The target is a DUF2007 domain-containing protein from a Deltaproteobacteria bacterium: MAVIRLPEIEEIFTVLERLGVSREAVVIPLTKHDPGTARVLADERVEIVAPESATVAAWLPTLETLLRELLAGRAED

The starting binder is an antibody Fv: VH: QVQLQESGPGLVKPSETLSLTCTVSGGSISSSNYFWGWIRQPPGKGLEWIGSIDYTGSAYYNPSLKSRVTISVDTSKNQFSLKMNSMTAADTAVYYCARLHRRRIRETQPQSYFYLDYWGQGTLVTVSS VL: QSALTQPPSVSGAPGQRVAISCTGSSANLFRYAKAHWYQQLPRTAPKLLIYGNSKRASGVPDRFSGSQSGTSASLVITGLQPEDEADYFCQSKVPFTIDQVFGTGTKVTVL

This is the structural model for those sequences.
Amino acid sequence: MAVIRLPEIEEIFTVLERLGVSREAVVIPLTKHDPGTARVLADERVEIVAPESATVAAWLPTLETLLRELLAGRAED
Amino acid sequence: QVQLQESGPGLVKPSETLSLTCTVSGGSISSSNYFWGWIRQPPGKGLEWIGSIDYTGSAYYNPSLKSRVTISVDTSKNQFSLKMNSMTAADTAVYYCARLHRRRIRETQPQSYFYLDYWGQGTLVTVSS
Amino acid sequence: QSALTQPPSVSGAPGQRVAISCTGSSANLFRYAKAHWYQQLPRTAPKLLIYGNSKRASGVPDRFSGSQSGTSASLVITGLQPEDEADYFCQSKVPFTIDQVFGTGTKVTVL
């Protein structure tokens, strides 16, 4: 059972800062789970689950793509 | 035409609980497209969102007020309500209820934006001994 | 807490153009969030003018327009009329929340 570590959480926070997303708008479960996900919760916060099969550093580009897609969906009616 | 009307006492003593009700007419409160909100405005000042609730009873609050605010919905009466504990003079304001029109960004994503398309006329609540 | 920033006041003569800016505490807020605008006439409830950055609510004259550019949103009133003298508020949602936030408000004075 892989657990996310503090340096990995800080790596995720750098992506949030680049996108202008508050740390308070995210939930990061301690337990990693493949394939890694970002999804919007019922209260519209985002849950970010890091993958087991890749390092967080290697996964950050995928995470940024996921978050940009969630953000950009707000631009269209 | 949808109308919203606030009701409740206009005077509250310090440390007591404010209780307001918003009655919705001309439309149903039971719709996933709408949230129901409370907003306040101190005299001569700006607007502050207090919180919102959907028809299922899921409520969402301004973090600065969350510890002392409860919002509830009664779909059978087509009403929603505000309770705010521990009132002080700083809470003196006009209190509005409003409908938040939810717009889906995409069908497959839960992300939304909200705008307040119907407002009540407002009720002044004064906190004074 | 993180109210959207608006100028406290703007003024213009009848027939002139005024613009009101709205900016978030984060420089990127309006890249992703929509701005909505309300008019509040004296002693009345706010009334929706513009939603989704630029869409006019039903019955709102076309001299009111909204836009988003860069890191800010804007409300423009052209052909300023005496009845446009009011307070104007922007509003948006904090990204990845359903927390609503209002602007600090702008008083429009018609000279």
């Amino acid at each position: 059972m892989a657990v996310i570590r503090l340096p990995e959480i800080e790596e995720i926070f750098t992506v949030l800062e680049r996108l202008g997303v508050s740390r308070e708008a995210v939930v990061i479960p301690l337990t990693k789970h493949d394939p890694g996900t970002a999804r919007v919760l019922a209260d519209e916060r985002v849950e970010i689950v890091a993958p087991e099969s890749a390092t967080v550093a290697a996964w950050l580009p995928t995470l940024e793509t996921l978050l940009r897609e969630l953000l950009a969906g707000r631009a269209e009616d | 035409q949808v109308q919203l009307q606030e009701s409740g006492p206009g005077l509250v003593k310090p440390s007591e609980t404010l209780s307001l009700t918003c009655t919705v007419s001309g439309g149903s409160i039971s719709s996933s497209n709408y949230f129901w909100g409370w907003i306040r405005q101190p005299p001569g000042k700006g607007l502050e969102w207090i919180g919102s609730i959907d028809y299922t009873g899921s409520a969402y609050y301004n973090p600065s007020l969350k510890s002392r605010v409860t919002i509830s919905v009664d779909t059978s009466k087509n009403q929603f309500s505000l309770k705010m504990n521990s009132m002080t003079a700083a809470d003196t304001a006009v209190y509005y209820c409003a409908r938040l029109h939810r717009r889906r960004i995409r069908e497959t994503q839960p992300q939304s934006y909200f705008y307040l398309d119907y407002w009540g006329q407002g009720t002044l609540v004064t906190v004074s001994s | 807490q993180s109210a959207l920033t608006q100028p406290p006041s703007v003024s213009g003569a009848p027939g002139q153009r005024v613009a009101i800016s709205c900016t978030g505490s984060s420089a990127n807020l309006f890249r992703y969030a929509k701005a909505h605008w309300y008019q509040q006439l004296p002693r009345t409830a706010p009334k929706l003018l513009i939603y989704g950055n630029s869409k006019r609510a039903s019955g709102v004259p076309d001299r009111f327009s909204g836009s988003q550019s860069g890191t800010s949103a804007s409300l423009v009133i052209t052909g300023l009329q005496p009845e446009d003298e009011a307070d104007y508020f922007c509003q948006s949602k904090v990204p990845f929340t359903i927390d609503q936030v209002f602007g600090t408000g702008t008083k429009v004075t018609v000279l």

Numbering runs sequentially along each chain. Antibody residues are marked heavy or light, and all others belong to the target. Every structure and binding effect here is computed, not measured.

The site combines a hydrophobic patch (V21, V40, V46, L70, L71), the acidic pair D43 and E44, and a tail running from G73 to D77. At the start, light F96 sits on the patch, light K93 and heavy S112 engage E44, and CDR-H3 reaches the tail.

## Light K93Y

What is the predicted effect of light K93Y on binding? Negative. The lysine, in CDR-L3, forms a salt bridge with E44, though it also lies near the positive R74. The mutant cannot be placed reliably on the target. Losing the bridge probably costs more than easing the repulsion gains, and the lysine stays.

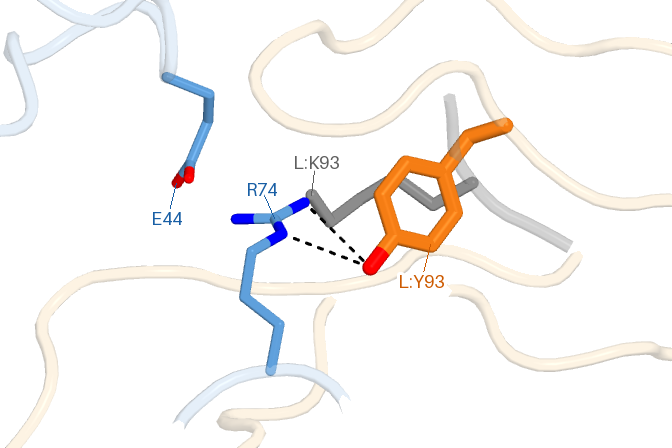
Light K93Y beside E44 and R74, with the old side chain gray, the new one orange and target residues blue. The close-ups each come from a single predicted structure, whose polar contacts are dashed; the discussion ignores those that don't recur across predictions.

## Light F96Y

Is predicted binding preserved, improved or reduced following light F96Y? Reduced. This CDR-L3 phenylalanine rests against V21, V46, L70 and L71, and with tyrosine the binding geometry becomes uncertain. The added hydroxyl may be costly to bury among hydrophobic side chains, and the change is dropped.

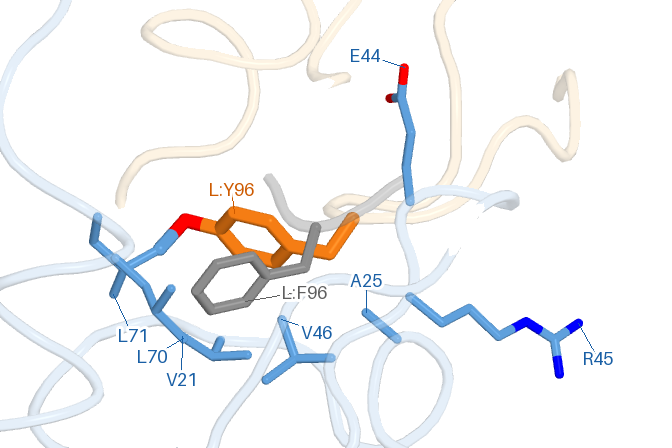
Light F96Y among target residues including V21, V46, L70 and L71.

## Heavy R104Q

With heavy R104Q, would the antibody be expected to hold the target more firmly? No, about as firmly as before. This CDR-H3 arginine only grazes D77, and glutamine finds no lasting partner. Heavy I105 leaves R74 and heavy Y113 loses its hydrogen bond to D77, apparently at little cost. The starting antibody remains the working design.

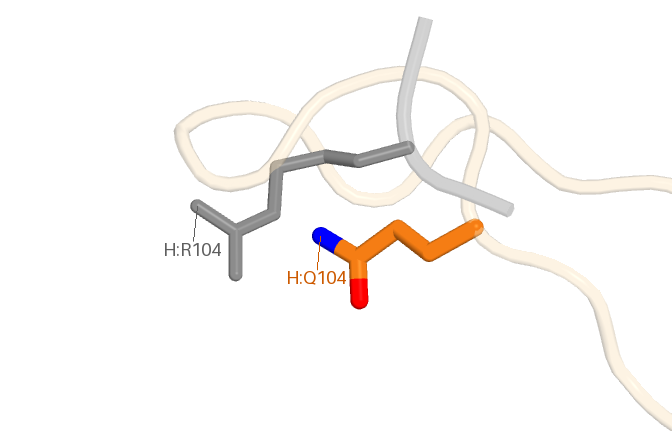
Heavy R104Q, with no target residue near enough to draw.

## Heavy I105S, light Y32W and light I98Y

What is the computed effect of combining heavy I105S, light Y32W and light I98Y? Negative. Beforehand, heavy I105 lies against G73 and R74, light Y32 in CDR-L1 touches L71 and hydrogen-bonds to R68, and light I98 leans on E44. The mutant has no dependable placement. Losing the tyrosine hydroxyl could matter, but no single change can be blamed, and none is kept.

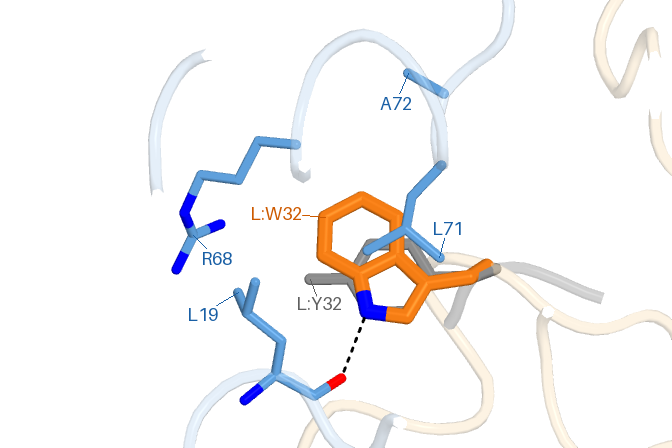
Light Y32W with L19, R68, L71 and A72.

## Heavy S112E

Does heavy S112E preserve, improve or reduce modelled binding? It reduces it. The serine, in CDR-H3, hydrogen-bonds to E44. Where the mutant sits is unclear, but glutamate would plausibly put a larger, negative side chain against a negative partner. The serine stays.

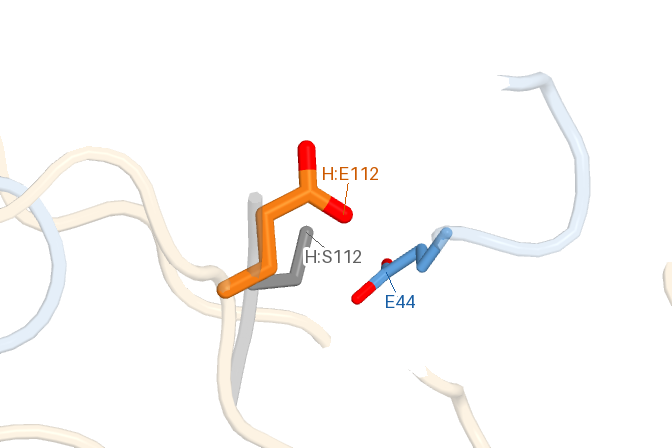
Heavy S112E beside E44, with the mutant laid onto the earlier design's pose.

## Heavy Y113L

Would heavy Y113L give a firmer predicted hold? Yes, a firmer one. This CDR-H3 tyrosine touches and hydrogen-bonds to D77, whereas leucine has no steady contact. Heavy I105 lets go of G73 and R74, and heavy Q111 of V40. In exchange, heavy P110 meets L70, heavy F114 meets E44 and light F96 reaches V40. The gain may come from the loop settling toward the patch and E44. The change enters the working design.

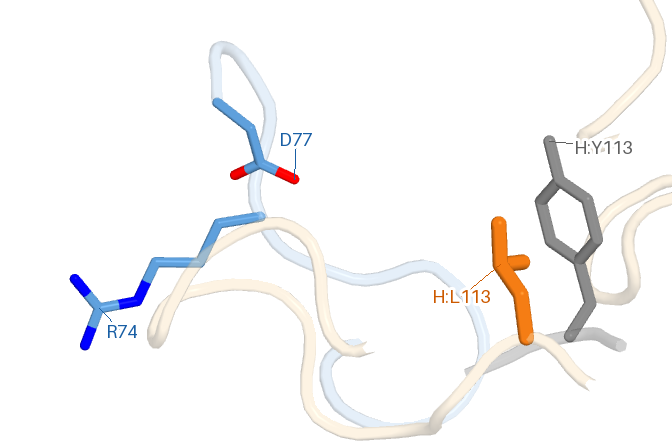
Heavy Y113L with R74 and D77.

## Light T97S

What is the modelled effect of light T97S? Positive. The threonine, in CDR-L3, brushes A25 and E44, while serine brushes D43 and E44. Heavy Y60, in CDR-H2, regains the contact with D43 that it has in the starting antibody. Removing a methyl group perhaps lets this edge fit more closely, and the serine is carried forward.

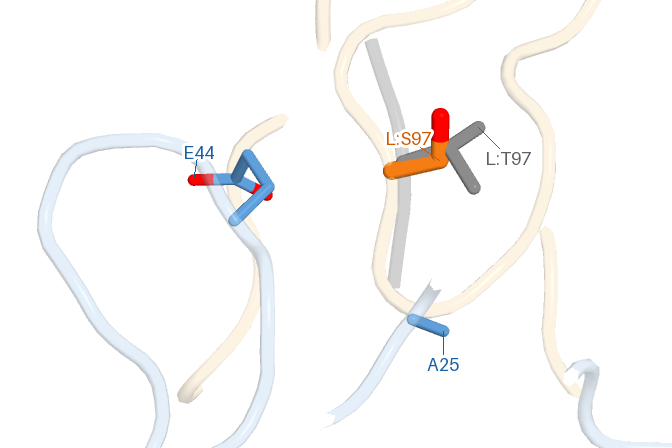
Light T97S near A25 and E44.

## Light F96W

Is computed binding preserved, improved or reduced after light F96W? Greatly reduced. Phenylalanine now contacts V21, V40, V46, L70 and L71, and the tryptophan mutant finds no convincing position. Together with the tyrosine result, this suggests a pocket with little tolerance for extra bulk or polarity. Phenylalanine stays.

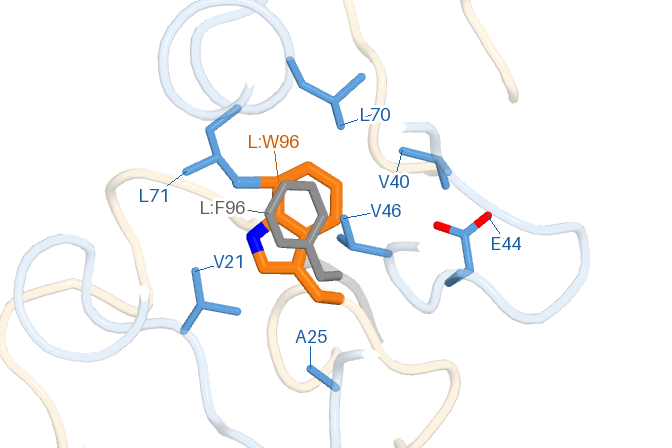
Light F96W among target residues including V21, V40, V46, L70 and L71.

## Light S97D

Given light S97D, would the modelled antibody hold on more firmly? No, less firmly. Serine skims D43 and E44, and aspartate skims only E44. Light P95 gains a contact with L71, but a negative charge beside the acidic pair likely outweighs it. The working design keeps serine.

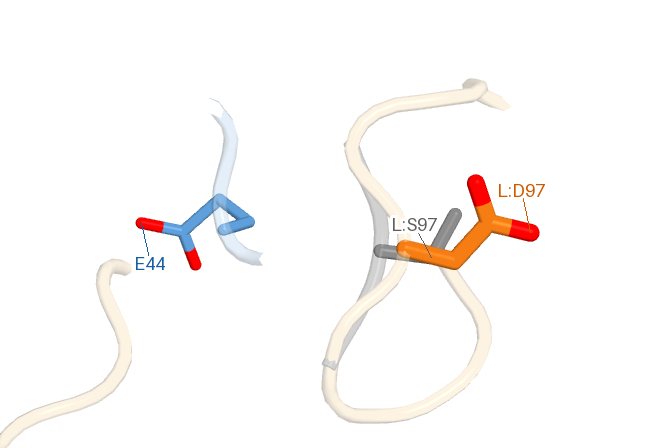
Light S97D beside E44.

## Heavy F114Y

What is the predicted effect of heavy F114Y? Neutral. Either ring at this CDR-H3 position lies against E44, and tyrosine adds a hydrogen bond to it. However, heavy R102 loses its salt bridge to E44 and its hydrogen bond to the A42 backbone. Gain and loss seem to cancel, and the change is not adopted.

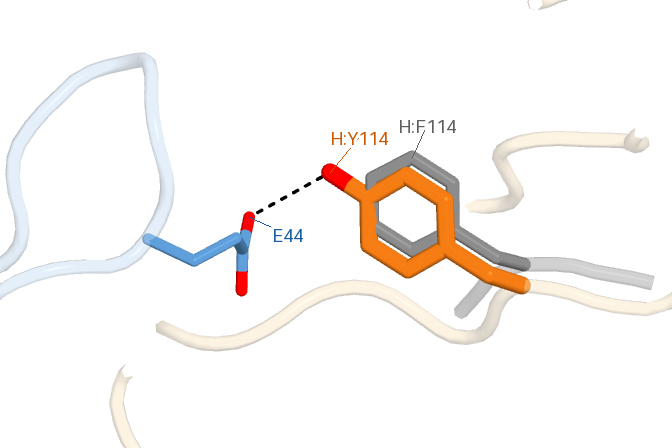
Heavy F114Y beside E44.

## Light I98M

Is expected binding preserved, improved or reduced by light I98M? Improved. In the working design, this CDR-L3 isoleucine scarcely reaches D43 and E44. Methionine settles against both, and light P95 picks up L71. A longer, flexible, uncharged side chain may follow this surface better than a branched one. Methionine is kept.

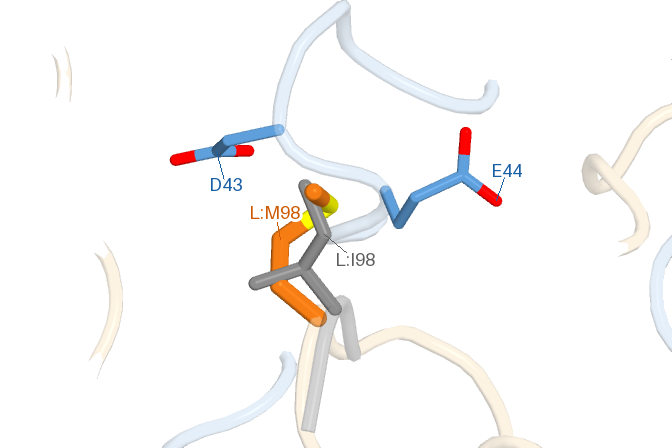
Light I98M with D43 and E44.

## Heavy R104K, heavy Q109G and light A27K

Would heavy R104K, heavy Q109G and light A27K together tighten the predicted hold? Yes, they would. Heavy position 104 and light position 27, in CDR-L1, have no stable target contact before or after. Heavy Q109 grazes G73, while its glycine replacement grazes V40 and L70.

The clearer difference is at heavy Q111, which now hydrogen-bonds to the backbones of L70 and L71 and rests against L71. Glycine may let CDR-H3 bend into this shape, but the changes are not tested separately. All three join the working design.

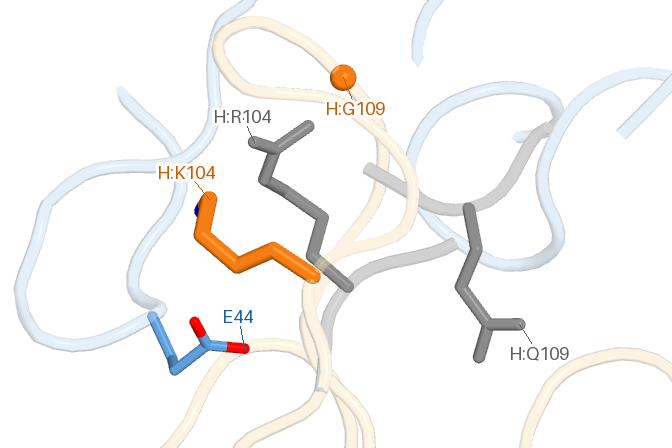
Heavy Q109G and heavy R104K with E44, the old binder laid onto the new pose.

## Heavy L113Y

What is the computed effect of heavy L113Y, which restores the original residue? Strongly negative. Neither side chain holds a steady contact here, so the effect looks indirect. Heavy R102 loses its bond to A42, heavy I105 leaves D77, and heavy R106 trades its D77 salt bridge for contacts with A72 and G73. Heavy P110 gains V40. Leucine again appears to favor a better loop arrangement, and it stays.

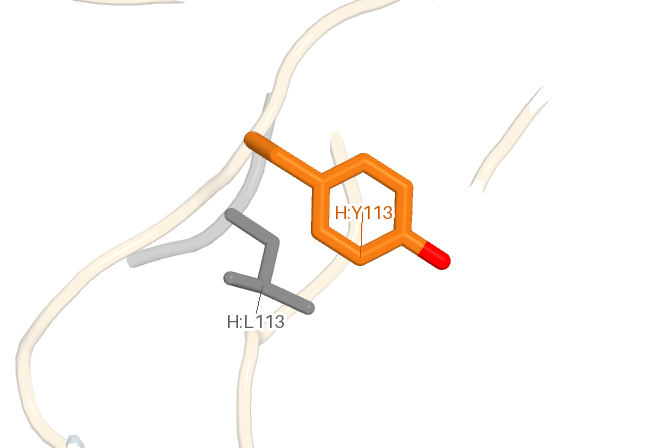
Heavy L113Y, with no target residue close enough to show.

## Light A35G

Is predicted binding preserved, improved or reduced following light A35G? Preserved. Neither residue at this CDR-L1 position engages the target consistently, which may be why the methyl group matters little. The working design retains alanine.

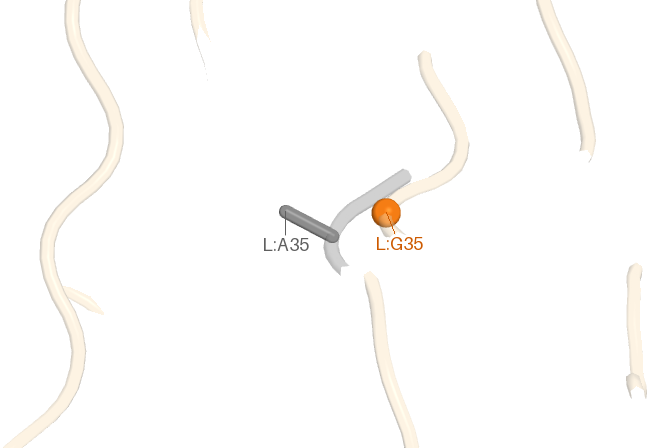
Light A35G, with no target residue within drawing range.

## Heavy F114Y revisited

Would the present working design be expected to hold more firmly with heavy F114Y? No, far less firmly. As before, tyrosine keeps the ring contact and adds a hydrogen bond to E44, while heavy R102 loses A42 and E44. These contacts do not explain why a once neutral trade is now costly, though the intervening changes may have altered how the loop accommodates it. Phenylalanine stays.

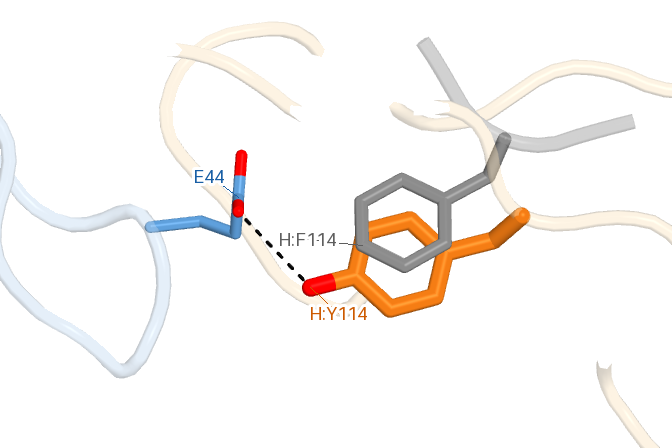
Heavy F114Y in the updated design, beside E44.

## Light S97T

What is the modelled effect of light S97T? Negative. Both residues only brush D43 and E44, but with threonine heavy Q111 no longer rests against L71, and light Y32 loses its L19 contact and its hydrogen bond to R68. The extra methyl group may shift neighboring loops, in keeping with the earlier preference for serine, which is retained.

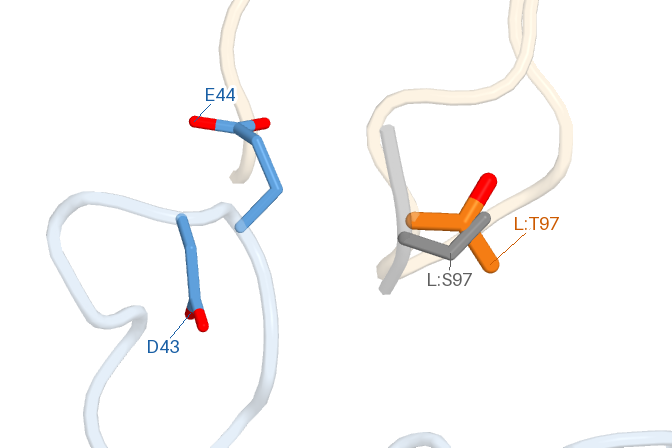
Light S97T with D43 and E44.

## The resulting design

The best design overall carries heavy R104K, Q109G and Y113L with light A27K, T97S and I98M. It is predicted to bind far better than the start, and its interface is modelled with confidence.

Its sequence is: VH: QVQLQESGPGLVKPSETLSLTCTVSGGSISSSNYFWGWIRQPPGKGLEWIGSIDYTGSAYYNPSLKSRVTISVDTSKNQFSLKMNSMTAADTAVYYCARLHRRKIRETGPQSLFYLDYWGQGTLVTVSS VL: QSALTQPPSVSGAPGQRVAISCTGSSKNLFRYAKAHWYQQLPRTAPKLLIYGNSKRASGVPDRFSGSQSGTSASLVITGLQPEDEADYFCQSKVPFSMDQVFGTGTKVTVL

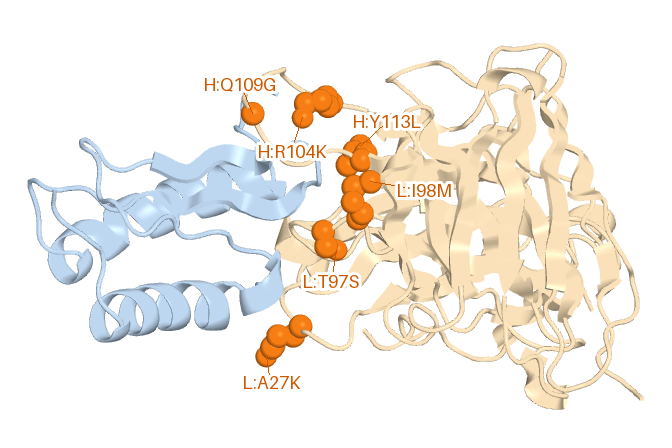
The whole final complex, with the target pale blue, the binder pale orange and side chains that differ from the start as orange spheres.

What does this target want from a binder? On the hydrophobic patch, the predictions favor phenylalanine at light 96. Nearby, light Y32 engages L19, R68, L71 and A72, and heavy Q111 bonds to the backbone of L70 and L71, though neither is tested alone.

Around D43 and E44, they favor positive charges and hydrogen-bond donors: light K93, heavy S112 and, on indirect evidence, heavy R102. Uncharged residues complete this area, with a small serine at light 97, a flexible methionine at light 98 and phenylalanine at heavy 114. Leucine is preferred at heavy 113 even without a steady contact, while heavy I105 and heavy R106 meet D77 in the tail.

The predictions argue against larger or more polar rings at light 96, acidic side chains at heavy 112 or light 97, threonine at light 97, and tyrosine at light 93, heavy 113 or heavy 114. A new hydrogen bond to E44 brings no predicted gain when an existing salt bridge is lost with it.